Engineer: The target is the dinitrogenase iron-molybdenum cofactor biosynthesis protein from Thermoproteaceae.

Target sequence: MKLTVIVDSENRVTGPGEGEYILIYEVNGDAVGLIGKEPNPALQAEMHRGLYALRRVKELGADSLIVSEIGRPGFNLAKSLNLKVYIVPEGVSADDAVKMVISGKVNVANAPTHEHGHHEHGLEFR

Starting minibinder: SESREEAAREVVERLRDALIREHERTEENPDQLEDLIEWASFILEIGFEDFEFIRSVISYMLSVVRENGIAKELEEIKEEILAIA

Predicted starting complex, target first:
Amino acid sequence: MKLTVIVDSENRVTGPGEGEYILIYEVNGDAVGLIGKEPNPALQAEMHRGLYALRRVKELGADSLIVSEIGRPGFNLAKSLNLKVYIVPEGVSADDAVKMVISGKVNVANAPTHEHGHHEHGLEFR
Amino acid sequence: SESREEAAREVVERLRDALIREHERTEENPDQLEDLIEWASFILEIGFEDFEFIRSVISYMLSVVRENGIAKELEEIKEEILAIA
Repeated sequence: MKLTVIVDSENRVTGPGEGEYILIYEVNGDAVGLIGKEPNPALQAEMHRGLYALRRVKELGADSLIVSEIGRPGFNLAKSLNLKVYIVPEGVSADDAVKMVISGKVNVANAPTHEHGHHEHGLEFR
Repeated sequence: SESREEAAREVVERLRDALIREHERTEENPDQLEDLIEWASFILEIGFEDFEFIRSVISYMLSVVRENGIAKELEEIKEEILAIA
């Protein structure tokens, strides 16, 4: 099972379009290991940052995504990709966030945390 | 090839434009229309190289549109997108 976490430069959980890195964890029963760390492509985009992050997470073959927040467009894209989303408080370390999820302290999100993606520039209607 | 990508781009551009017009015409389902417009714009920006990804996003967009009822133009465009995939 692959579990991804969007993090800042200190490996603390962020929103999907805000964090500098994607961390990749492999989980097999009780065994947990960090198997990768790569730049988050969202930071090179002016628009749709969270959607770029989710696209990359899907390309990595992840089953799950840990973020501190997710807007409605990002949440619905994750649903369309069969990607489980877990919401963990901003600033929690990635290792602790993974432990919270695999221990069952955090349930799969069933709704977005807010109406629109954080810091998006290209979706300004009305 | 290039012609398939060009056809897909033209259909997605027409979909986005139709969604924008529907969003301007009605006060019904404004949040859903905004989401669909953003996804269409995102698809146009990333391009059509990864068609499996694009098909997944388009399929979800069409399920949202179908469930909520929309202008006839959007239904016609929806069928064109399905024919490309």

Analyst: All structures and binding outcomes here are computed predictions, not measurements.

Engineer: What is your verdict on F42->M in the binder: a help, a hindrance or neither?

Analyst: A large hindrance, as predicted, so the starting design remains the incumbent. F42, on helix 2, rests against the target's H48, L51, Y52 and R55. With methionine, the model cannot place the binder reliably. A flexible chain probably cannot stand in for a broad, rigid ring.

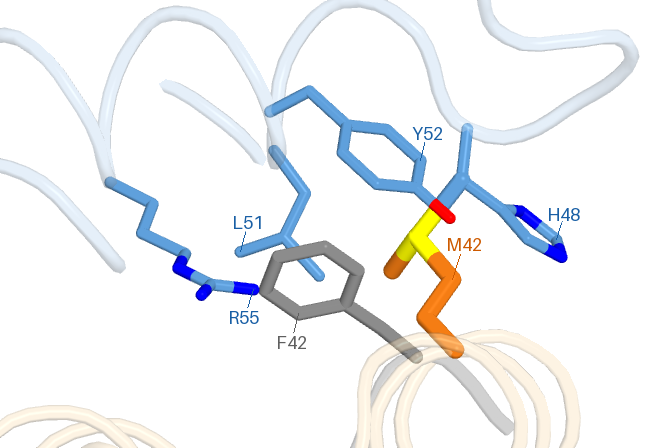
F42->M beside target H48, L51, Y52 and R55, with the old side chain gray, the new one orange and target residues blue. Dashes in these pictures mark polar contacts in a single prediction; the discussion ignores those that don't recur across predictions.

Engineer: Explain what K72->R does to binding.

Analyst: It enhances predicted binding and becomes the incumbent. This binder position, on helix 4, has no lasting target contact with either residue. Elsewhere, binder D31 loses a backbone hydrogen bond to the target's own R72. The contacts don't explain the gain.

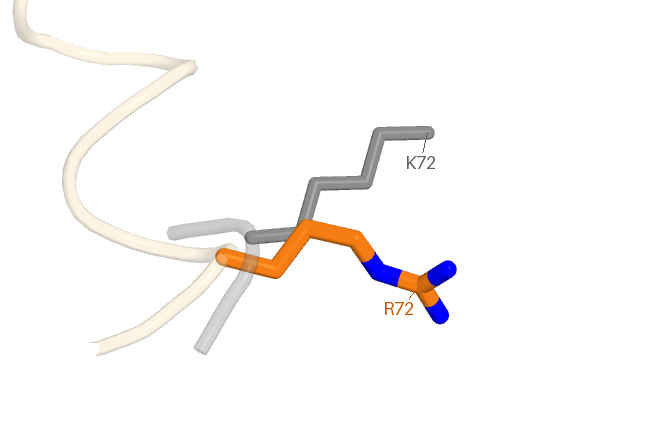
Binder K72->R, with no target residue near enough to draw.

Engineer: Rate D31->Y for the next round.

Analyst: Harmful, by the prediction. On helix 2, D31 forms a salt bridge with target R72, though it also lies near the like-charged E115. Tyrosine makes a backbone hydrogen bond to R72 and touches it, H116 and G117, but the salt bridge goes and binder D35 stops leaning on R72. The charge pair seems worth more than the added surface.

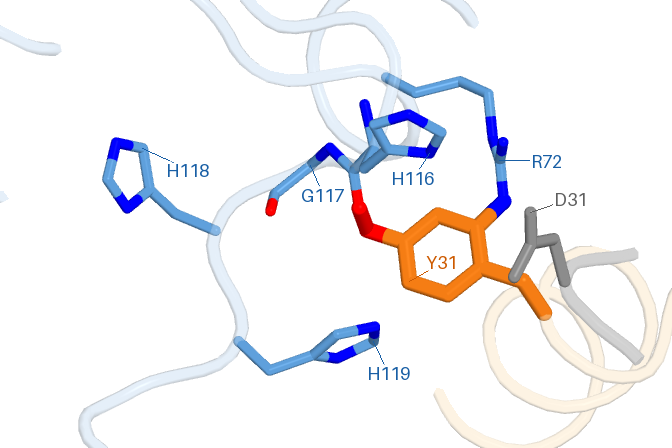
D31->Y near target R72, H116, G117, H118 and H119, with the old binder overlaid on the new pose.

Engineer: Does F42->W help, hinder or neither?

Analyst: It is predicted to hinder. Tryptophan keeps phenylalanine's target partners, H48, L51, Y52 and R55, and adds L77. Binder D50 also sits clear of the like-charged target E59. Both look favorable, so the contacts leave the loss unexplained, though the larger ring may fit less comfortably.

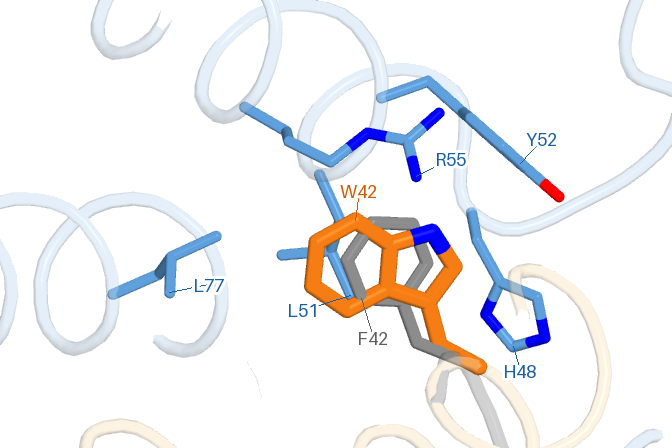
F42->W among target H48, L51, Y52, R55 and L77.

Engineer: What does E27->D do?

Analyst: It impairs predicted binding. Neither acid holds a contact with the target from this binder loop, so the interface offers no reason. The shorter side chain might change the loop's preferred shape.

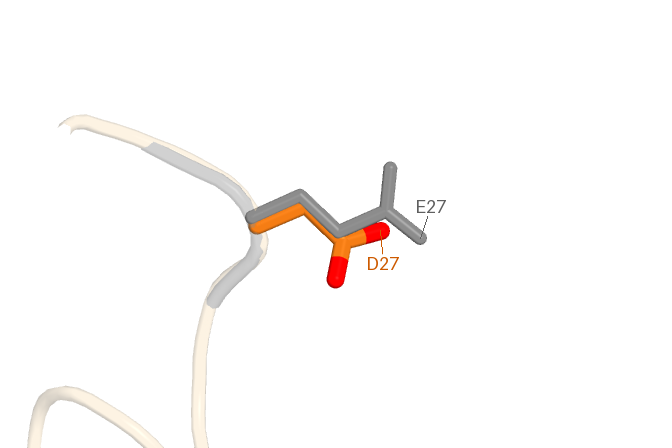
E27->D, with no target residue within drawing range.

Engineer: How do you rate K78->L?

Analyst: Beneficial in the model, and it joins K72->R in the incumbent. Neither residue at this helix 4 position engages the target. Leucine favors helices and might steady the binder, but that is conjecture.

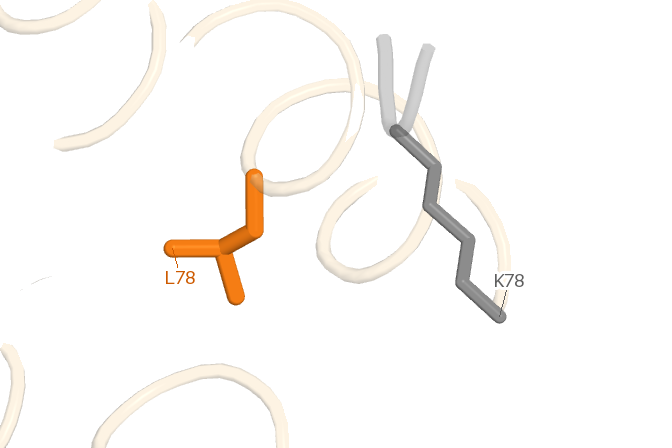
K78->L, with the old binder overlaid on the new pose and no target residue near enough to draw.

Engineer: Your verdict on F42->I?

Analyst: A large predicted hindrance. The ring's contacts with target H48, L51, Y52 and R55 give way to a complex the model cannot settle. Isoleucine is hydrophobic, but probably too short to span those residues.

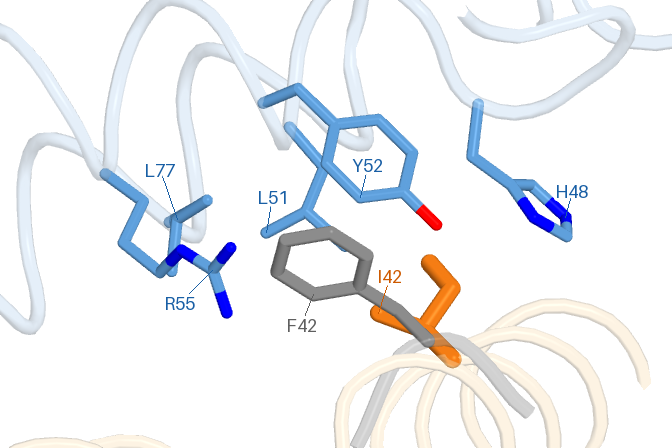
F42->I with target H48, L51, Y52, R55 and L77.

Engineer: Explain the effect of F42->L.

Analyst: It severely impairs predicted binding, again leaving no dependable placement. Leucine suits a helix better than isoleucine, yet also fails to replace the ring. That suggests this patch of the target needs a flat aromatic face, beyond mere hydrophobicity.

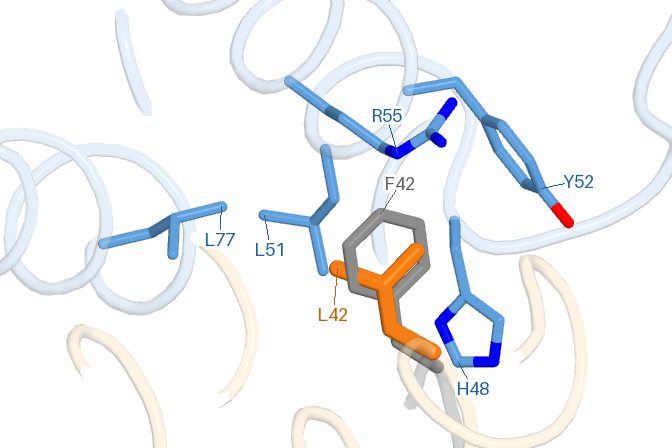
F42->L with target H48, L51, Y52, R55 and L77.

Engineer: Rate S41->V.

Analyst: Very harmful, the model predicts. Serine and valine both only graze target H48 from helix 2, but with valine the neighboring binder F42 loses its contact with H48. Branching close to the backbone may disturb the helix or nudge that ring.

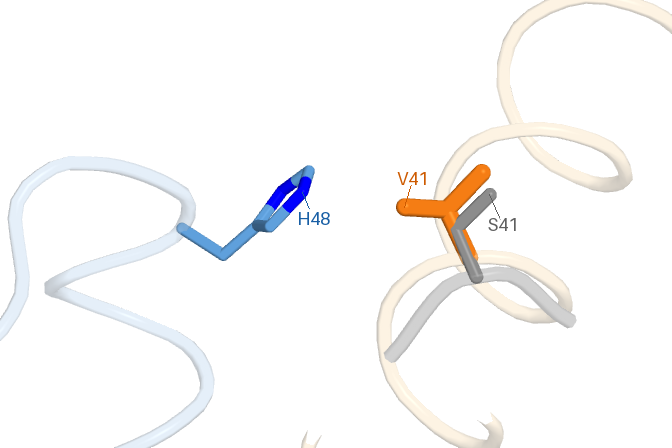
S41->V beside target H48.

Engineer: Is V57->S a help, a hindrance or neither?

Analyst: A large hindrance to predicted binding. V57, on helix 3, brushes target L77, while serine makes no lasting contact. Binder W39 also loses its hydrogen bond to the backbone of target P73. So large a loss from so light a contact suggests valine also supports the binder's own hydrophobic packing.

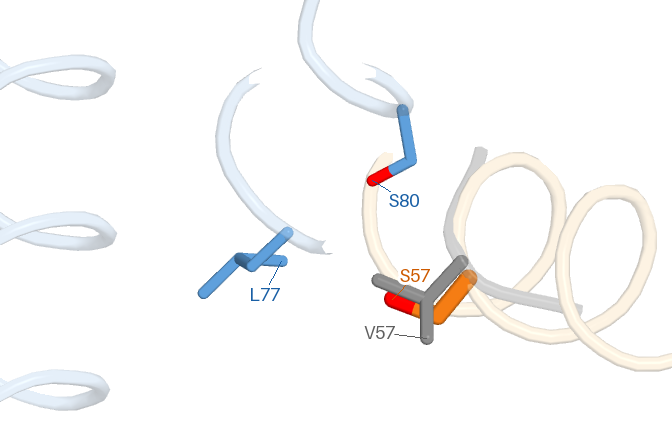
V57->S near target L77 and S80.

Engineer: Explain what F42->P does.

Analyst: It sharply weakens predicted binding, and no trustworthy arrangement emerges. Proline removes the aromatic face that meets target H48, L51, Y52 and R55. Lacking a backbone amide hydrogen, it may also kink helix 2.

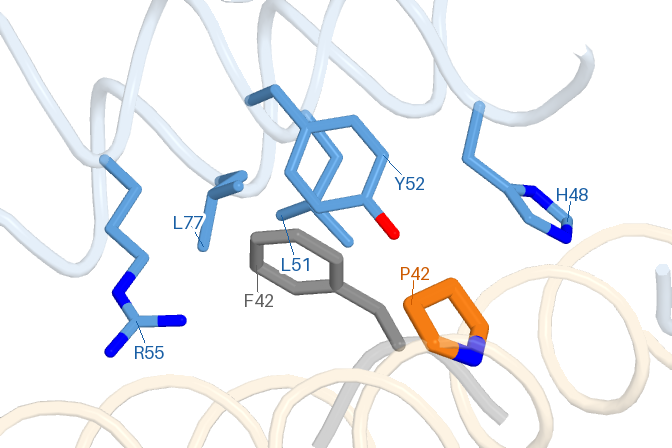
F42->P with target H48, L51, Y52, R55 and L77.

Engineer: How does Y60->F rate?

Analyst: Neutral in the prediction, so the incumbent keeps tyrosine. From helix 3, Y60 hydrogen-bonds to target N76 and lies against N76, K79 and S80. Phenylalanine gives up the bond and the K79 contact but retains the rest. The hydroxyl appears to add little.

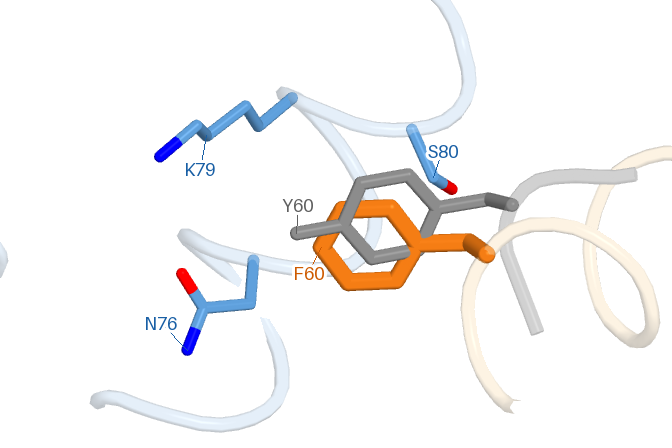
Y60->F against target N76, K79 and S80.

Engineer: What is the verdict on I46->Y?

Analyst: A large hindrance, as modelled. I46, on helix 2, nestles against target Y52 and R55. Tyrosine stays against R55 and hydrogen-bonds to it and E59, while binder D50 gains a salt bridge with R55, but the Y52 contact disappears. Exposed polar bonds compete with water and may not repay the loss of a snug hydrophobic fit.

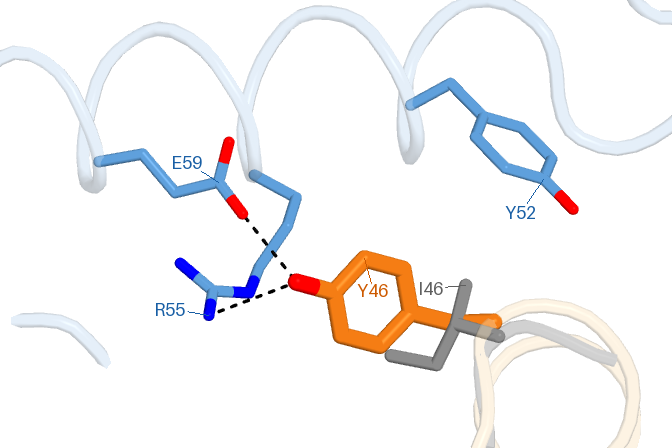
I46->Y near target Y52, R55 and E59.

Engineer: Explain what W39->L does to binding.

Analyst: It enhances predicted binding and enters the incumbent. W39, on helix 2, touches target P73 and N76 and hydrogen-bonds to the P73 backbone. Leucine trades all that for contact with target L77. Binder F42 now reaches L77 too, and binder D35 meets target N76 with a hydrogen bond. Binder D31 is no longer near the like-charged target E115, although binder E38 loses target L51. The smaller side chain plausibly lets the helix settle into a better fit.

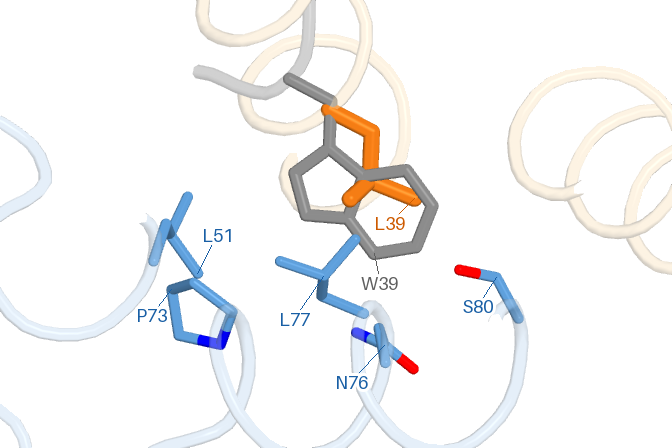
W39->L among target L51, P73, N76, L77 and S80.

Engineer: Rate E22->L.

Analyst: Neutral, by the prediction, and it isn't kept. Neither glutamate nor leucine holds onto the target from this spot on helix 1, consistent with the lack of effect.

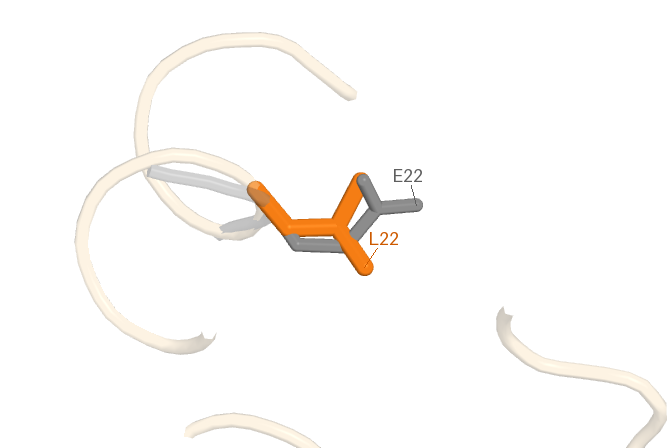
E22->L, with the old binder overlaid on the new pose and no target residue close enough to draw.

Engineer: Does E5->Q help, hinder or neither?

Analyst: Neither, really, in the model, so E5 stays. This replacement removes a charge from helix 1 while preserving size, and neither residue has a stable target partner.

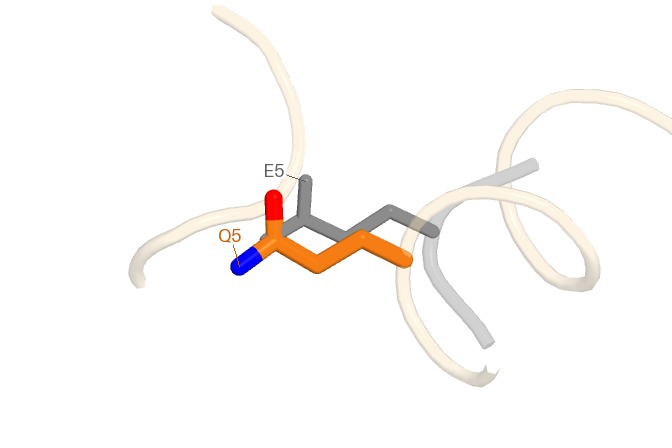
E5->Q, with no target residue near enough to draw.

Engineer: Explain the effect of S41->H.

Analyst: It leaves predicted binding about unchanged, and serine stays. Histidine, like serine, only skims target H48. Since this larger residue is tolerated, valine's trouble probably lies in its branched shape or nonpolar character rather than its size.

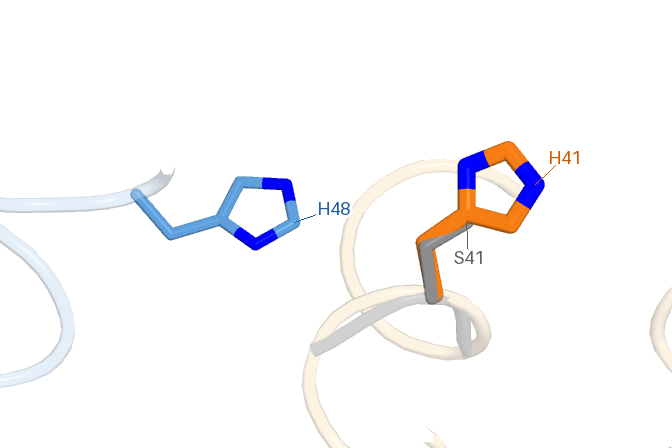
S41->H beside target H48.

Engineer: Where does that leave the design?

Analyst: The best design carries W39->L, K72->R and K78->L. It is predicted to bind far better than the start, with a confidently modelled interface.

Final sequence: SESREEAAREVVERLRDALIREHERTEENPDQLEDLIELASFILEIGFEDFEFIRSVISYMLSVVRENGIARELEEILEEILAIA

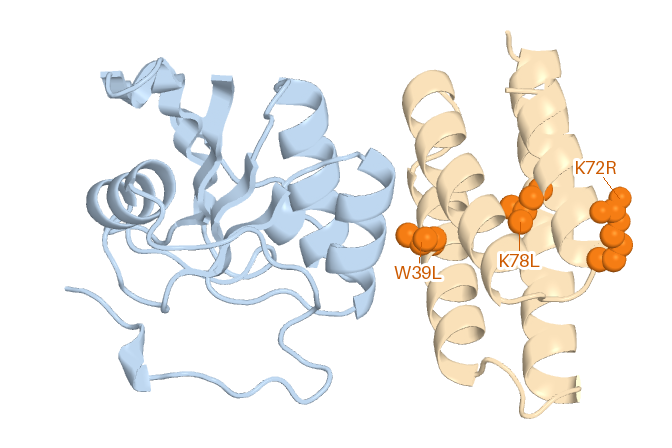
The final complex, with the target pale blue, the binder pale orange and side chains that differ from the start as orange spheres.

Engineer: What does this target want from a binder?

Analyst: The predictions favor a hydrophobic center presented by helices 2 and 3. Above all, they favor phenylalanine at binder position 42, against target H48, L51, Y52, R55 and L77. Tryptophan there does worse, and every nonaromatic replacement tried does far worse. Beside it, they prefer compact hydrophobic residues: leucine at 39 against target L77, isoleucine at 46 against target Y52 and R55, and valine at 57. Binder F53, never varied, covers target R55, L77 and L81. Position 60 accepts either tyrosine or phenylalanine against target N76 and S80.

At the edge, the modelled binder surrounds target R72 with salt bridges from D31, E34 and D35. Only D31 is tested, and the acid beats tyrosine. Binder D35 and E45 also hydrogen-bond to target N76 and H48, respectively.

Away from the interface, the predictions favor binder E27, R72 and L78, for reasons the contacts don't show. They argue against valine at 41, serine at 57, and swapping a close hydrophobic fit at 46 for a bulkier residue with more polar bonds.